Biochemist: What is the starting design, and how does it sit on its target?

The target is the very short patch repair endonuclease from Bifidobacterium: MLYALQVAGSQNKTTAEKSSYMEPLLSRLRSRLFRDGFRFRKYDDRYPGPPDIALPKYRIMIFVDPCLWHDRSECKRKAFPPEMLRIWQDAHATQWEETLEDRQRLVDEGWTVLSYWECRFCDNRRREKRLKAFLSDVRRAARLSRQ

The starting design is a minibinder of 83 residues: MTMKEKFLALLKLALKNNVPQGDVRFLMYFFTERVDEPEFQKKLEKLVEQVTAVAFDKGGLTEKEKQEKIKKLVRAFLKDVNQ

Structural biologist: Every structure and outcome here is a computational prediction, not a measurement. The binder's helix 1 lays K6, L10 and L13 along the target helix spanning E83 to A91. Its helix 2 puts F26, L27 and F30 against the target's W88, with Y29, E33 and R34 reaching the target's K13 to Y21 stretch. Each step is compared with the reference, the best design so far, initially this one.

Biochemist: What does K6L do in helix 1?

Structural biologist: It ranks lower. Lysine lay against the target's I87 and A91 and formed a salt bridge with D90. Leucine keeps no steady contact, and the binder adopts another pose, suggesting that the charge pair helps position it.

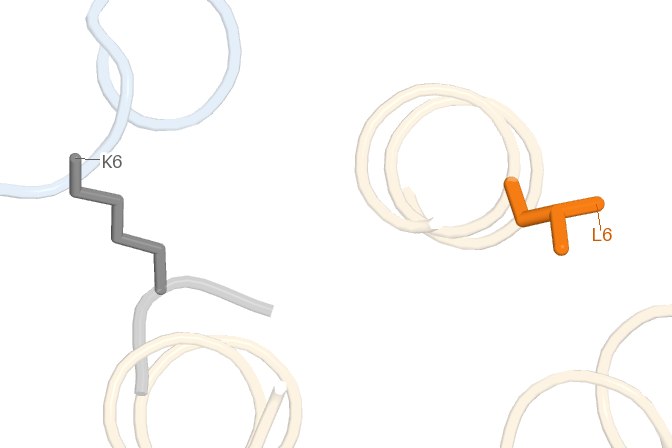
K6L, with the old binder overlaid on the new pose and no target residue near enough to draw; close-ups show old side chains in gray, new ones in orange and target residues in blue. The close-ups each come from a single predicted structure, whose polar contacts are dashed; the discussion ignores those that don't recur across predictions.

Biochemist: And G22I with Y29L, in helix 2?

Structural biologist: A large predicted loss. Glycine only grazed the target's Y21, whereas isoleucine meets Q6, V7 and Y21 in a different pose. Position 29 leaves the target's E17, S20 and Y21 and merely brushes F80. Either added bulk or the missing ring could have displaced the binder.

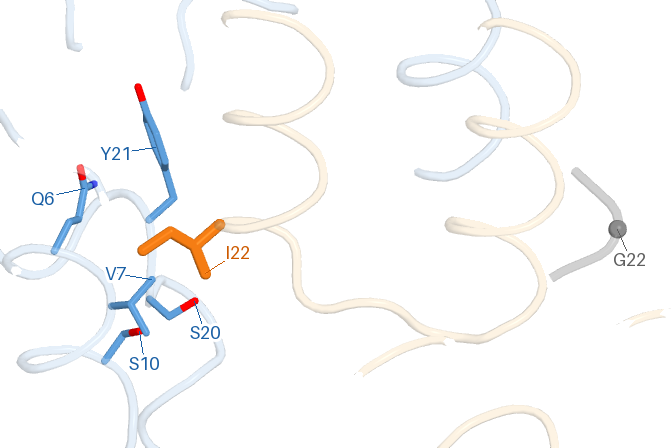
G22I by target Q6, V7 and Y21, with the old binder overlaid on the new pose.

Biochemist: What about K6E, A14E, D23N and R25A?

Structural biologist: They rank far lower, and the binder cannot be placed reliably. K6E reverses the charge facing the target's D90, while D23N neutralizes the partner of its R72. Both are plausible causes, though the peripheral A14 and R25 change too.

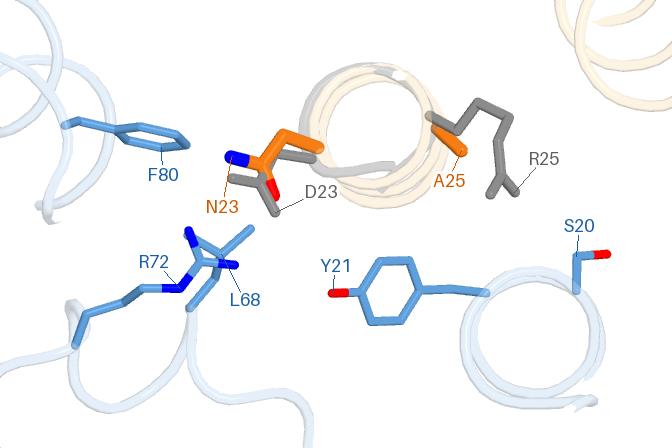
D23N and R25A overlaid on the earlier pose, near target S20, L68, R72 and F80.

Biochemist: How do F26K, E33L, Q41K and K72E fare?

Structural biologist: They are predicted to be advantageous and become the reference. The pose shifts. F26 lay among the target's Y21, P66, L68, W69 and W88; lysine keeps Y21 and pairs with E118, despite the like-charged R77 nearby. Position 33 moves from the target's K13 and T14 to K13, A16 and E17, where leucine can cover nonpolar atoms. Binder positions 41 and 72 make no steady contact. No single substitution can take the credit.

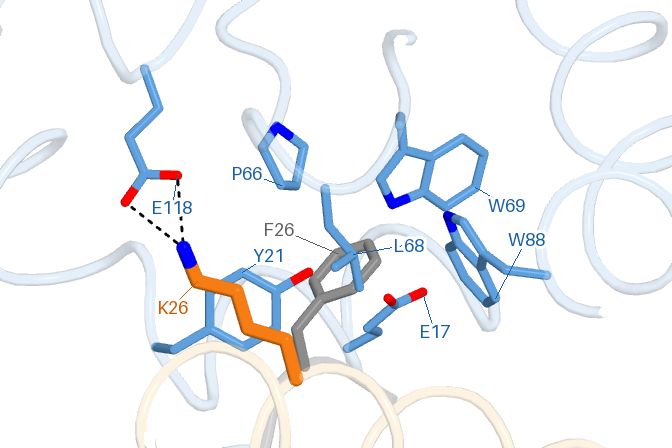
F26K among target Y21, L68, W69, W88 and E118.

Biochemist: Then F31L, in helix 2?

Structural biologist: That is expected to be a weaker binder. Phenylalanine rested on the target's W88 and A91, but leucine only skims A91. The ring's reach seems to matter.

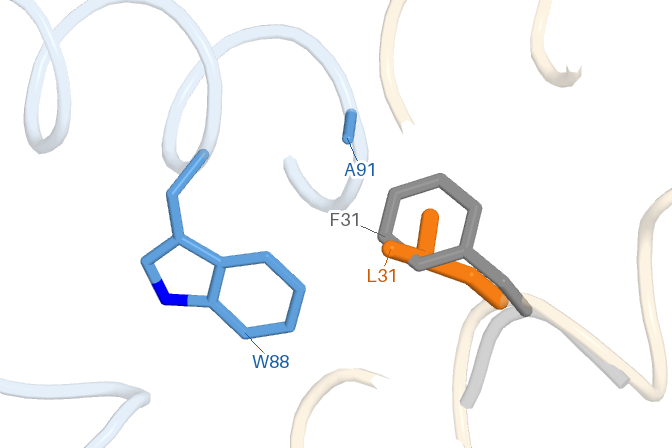
F31L beside target W88 and A91.

Biochemist: What follows from L13T with F30Y?

Structural biologist: The pair is predicted to be tolerated, so the reference stays. Threonine retains the target's E83 and M84. Tyrosine keeps the target's E17, W88 and H92, adds W69 and hydrogen-bonds to the A91 backbone, with no net benefit.

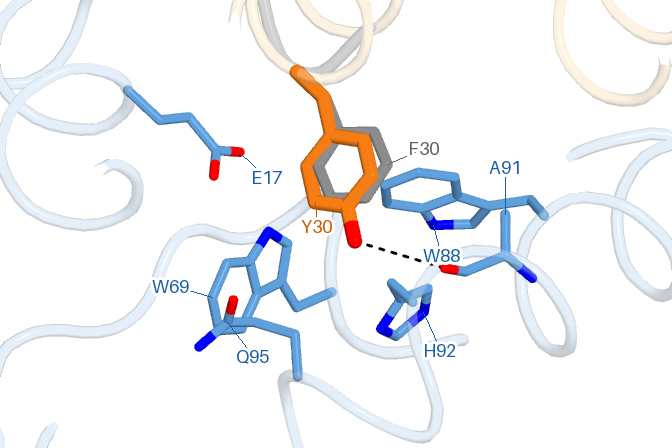
F30Y with target W69, W88, A91 and H92.

Biochemist: And V19I, in the loop between those helices?

Structural biologist: It ranks about level and is not kept. Isoleucine adds the target's F80 to valine's contact with M84, and binder N17 gains a backbone hydrogen bond to target K78. Binder D23 loses F80, however, so these may offset each other.

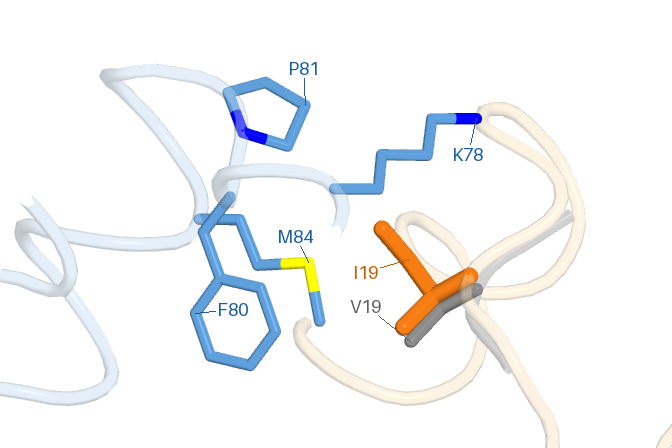
V19I near target K78, F80 and M84.

Biochemist: What happens with K16N and T32V?

Structural biologist: They rank higher, and both carry forward. Neither position touches the target steadily before or after, and binder M3 loses target A91. The contacts do not explain this gain.

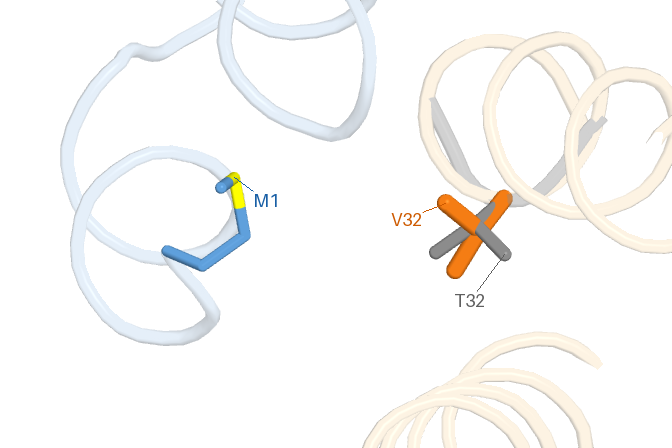
T32V near target M1.

Biochemist: How about L13M with L33E?

Structural biologist: That is computed to be strongly unfavorable. Methionine keeps the target's E83 and M84 and adds I87. L33 now covers the target's L5, K13, A16 and E17, of which glutamate retains only K13. Lost nonpolar packing and an acid near E17 make L33E the likelier cause, though it is not isolated.

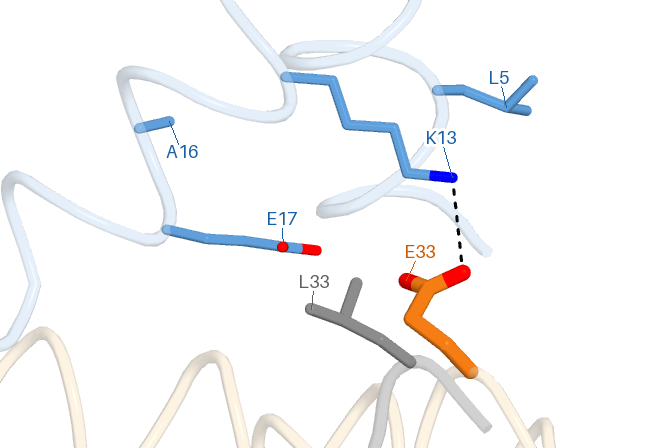
L33E with target L5, K13, A16 and E17.

Biochemist: What does Y29E do alone?

Structural biologist: It ranks far lower. Tyrosine lay against the target's S20 and Y21. Glutamate keeps Y21 and hydrogen-bonds to S19, but binder F30 loses target E17, and binder L33 loses target K13 and A16. A charge here appears to unsettle the neighboring packing.

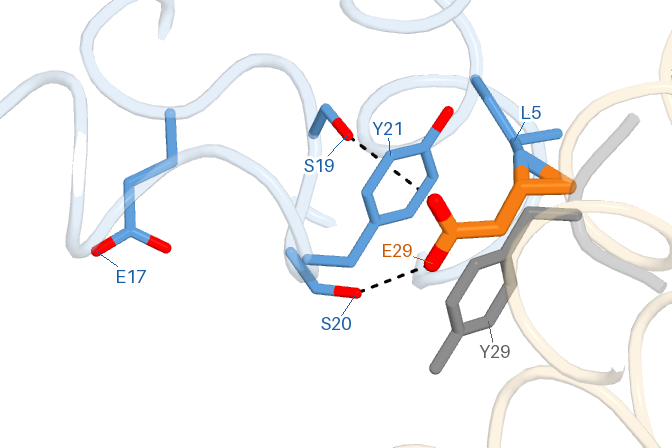
Y29E near target E17, S19, S20 and Y21.

Biochemist: And L10Q, A14L, L33R and E49K together?

Structural biologist: They are predicted to be very damaging, leaving no dependable pose. L10 sat on the target's M84, I87 and W88, so two well-packed leucines turn polar at once, probably at a cost. Binder A14 had grazed target M84 and binder E49 touched target L2; their share is unclear.

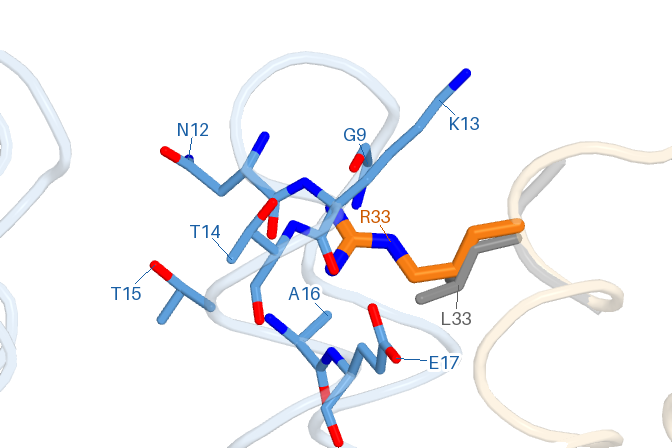
L33R overlaid on the earlier pose, near target K13, A16 and E17.

Biochemist: What comes of K6H with F56Q?

Structural biologist: A large predicted loss, with the binder's placement uncertain. Shorter, mostly neutral histidine would poorly replace lysine opposite the target's D90. F56, in helix 3, had no steady target contact, but replacing it might disturb the binder's fold.

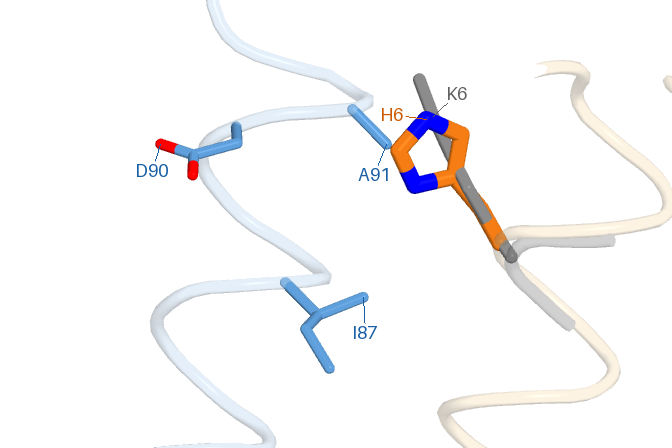
K6H near target I87, D90 and A91.

Biochemist: How does Y29I compare?

Structural biologist: It is expected to be a stronger binder and becomes the reference. Isoleucine keeps the target's S20 and Y21 and adds E17. A compact nonpolar side chain seems to fit this pose better than a ring or an acid. Leucine's poor showing came alongside G22I and before the pose shifted, so it is not a clean comparison.

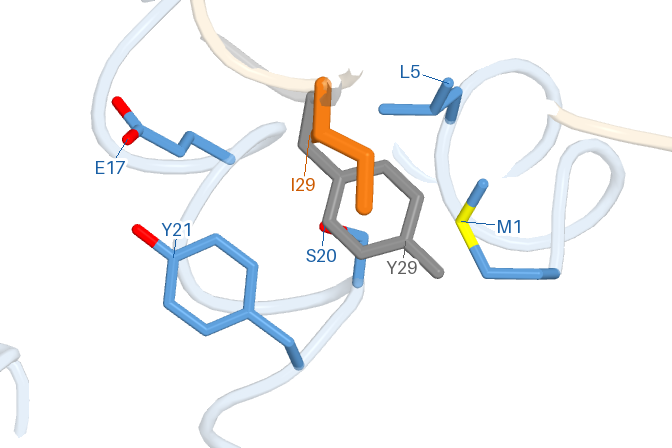
Y29I against target E17, S20 and Y21.

Biochemist: What about K26F, I29Y, L33D and E72K?

Structural biologist: The combination ranks far lower. In a shifted pose, phenylalanine regains the target's L68, W69 and W88 but gives up Y21 and the E118 salt bridge. Tyrosine retains only target E17, and aspartate touches only target K13. Binder D23 also loses its salt bridge to target R72, while position 72 of the binder stays out of contact. The restored aromatic packing apparently cannot compensate.

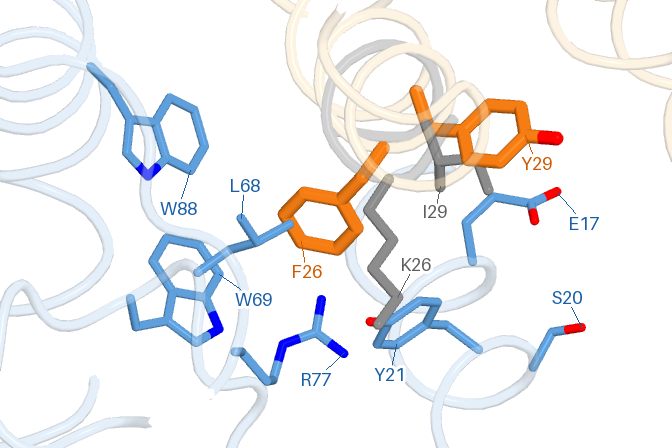
I29Y and K26F with target E17, Y21, L68, W69 and W88.

Biochemist: And R34K, in helix 2?

Structural biologist: It is computed to be unfavorable. Arginine lay against the target's K13 and formed a salt bridge with E17; lysine instead hydrogen-bonds to Q95. The charge is unchanged, so arginine's longer reach and broad tip probably matter.

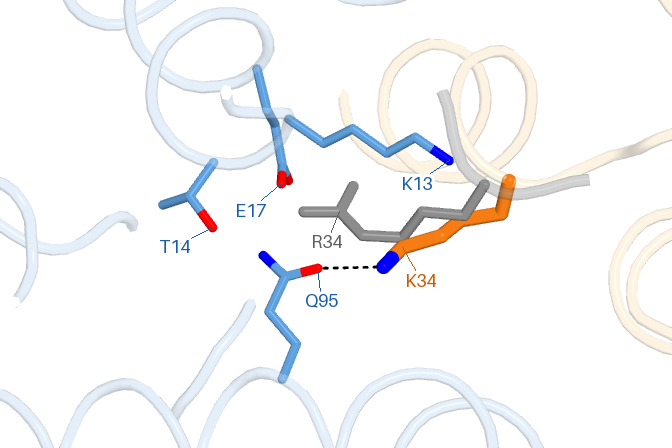
R34K near target K13, E17 and Q95.

Biochemist: What does A14G do in helix 1?

Structural biologist: The ranking hardly moves, and the reference stands. Both residues only brush the target's M84, so the methyl group seems to contribute little.

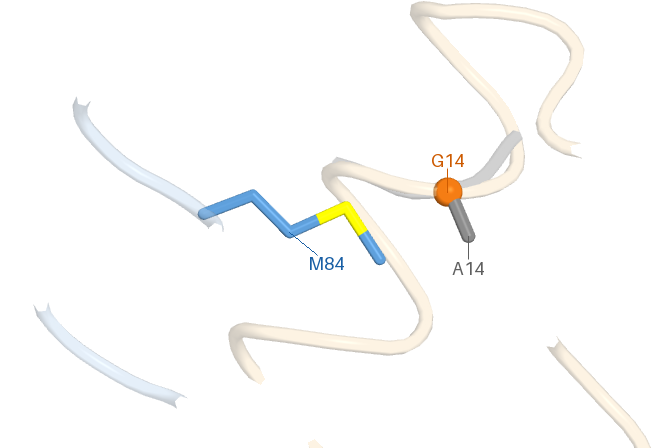
A14G beside target M84.

Biochemist: How do L13F, L27E, F30I and L33R turn out?

Structural biologist: They are predicted to be severely damaging, and no trustworthy pose emerges. L27E puts a charge where leucine met the target's L68 and W88, and F30I removes the ring lying on W88, A91 and H92. With bulk added at position 13 and charge at 33, the blame cannot be divided.

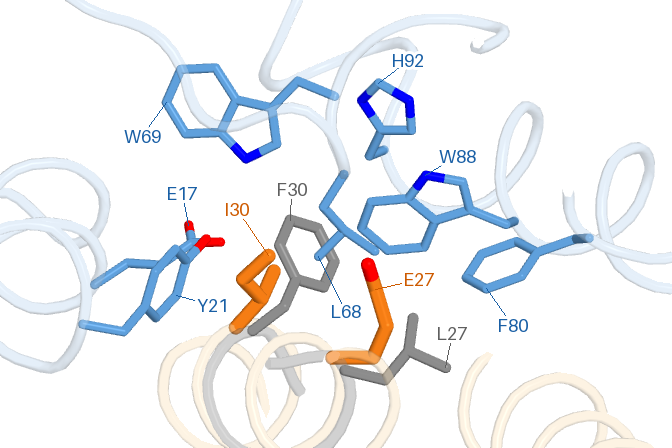
F30I and L27E overlaid on the earlier pose, near target L68, W88 and H92.

Biochemist: And L33N with I70L?

Structural biologist: They rank lower. Asparagine touches the target's K13 and hydrogen-bonds to E17, but lets go of L5 and A16. Position 70, in helix 4, makes no steady target contact either way. The hydrogen bond seems a poor trade for nonpolar packing.

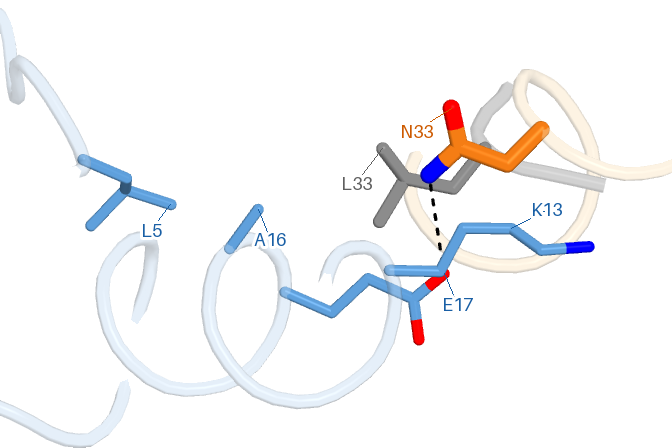
L33N with target L5, K13, A16 and E17.

Biochemist: What about L10I, L33M, V48L and E49Q?

Structural biologist: A predicted loss. Isoleucine keeps the target's M84, I87 and W88. Methionine holds the target's A16 and E17 and exchanges L5 for A8 and K13. In helix 3, L48 picks up target L5, while Q49 loosens from target L2. Binder F30 loses target E17 and Q95, which may contribute, but the contacts single out no culprit.

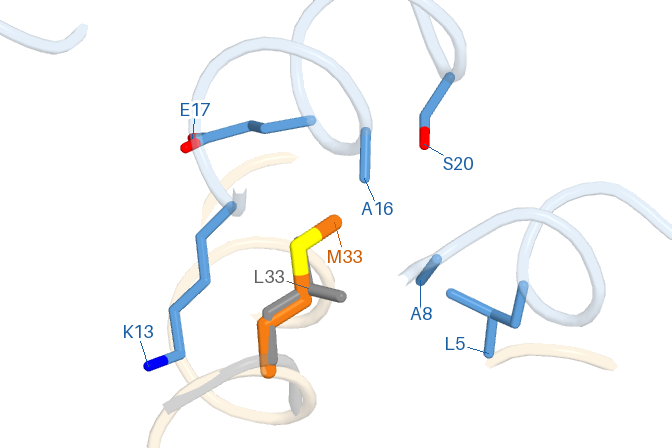
L33M near target L5, A8, K13, A16 and E17.

Biochemist: Which design is best overall?

Structural biologist: The one carrying K16N, F26K, Y29I, T32V, E33L, Q41K and K72E. It ranks far higher than the start, and its interface is predicted with confidence.

Its sequence is: MTMKEKFLALLKLALNNNVPQGDVRKLMIFFVLRVDEPEFKKKLEKLVEQVTAVAFDKGGLTEKEKQEKIKELVRAFLKDVNQ

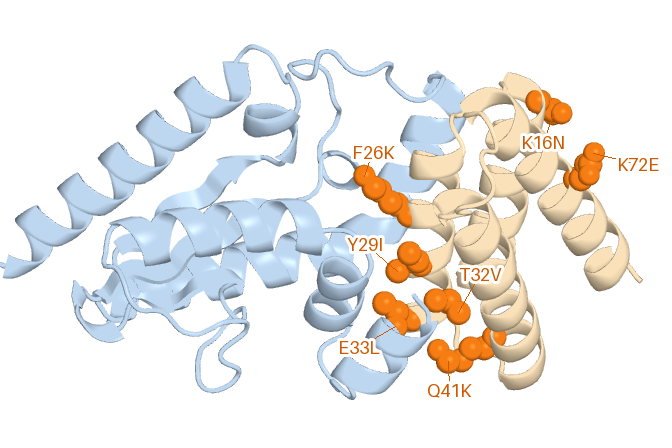
The final complex, with the target pale blue, the binder pale orange and side chains that differ from the start as orange spheres.

Biochemist: So what does this target want from a binder?

Structural biologist: The predictions favor a nonpolar center bordered by matched charges. Binder L10, L27, F30 and F31 gather around the target's W88, with a ring preferred at 31 and tyrosine apparently tolerated at 30. Isoleucine at 29 suits the target's E17, S20 and Y21, and leucine at 33 covers its L5, A16 and E17, although position 33 never changes alone.

At the border, the predictions favor binder K6 opposite target D90 and binder R34 opposite target E17, each supported by a single substitution. Binder D23 with target R72, and binder K26 with target E118, rest on combined changes. Binder positions 14 and 19 accept modest changes in size.

The predictions argue against an acid at 29, polar or charged residues at 33 or around the target's W88, and replacing K6 or R34. They give no automatic reward for an extra hydrogen bond or more aromatic packing.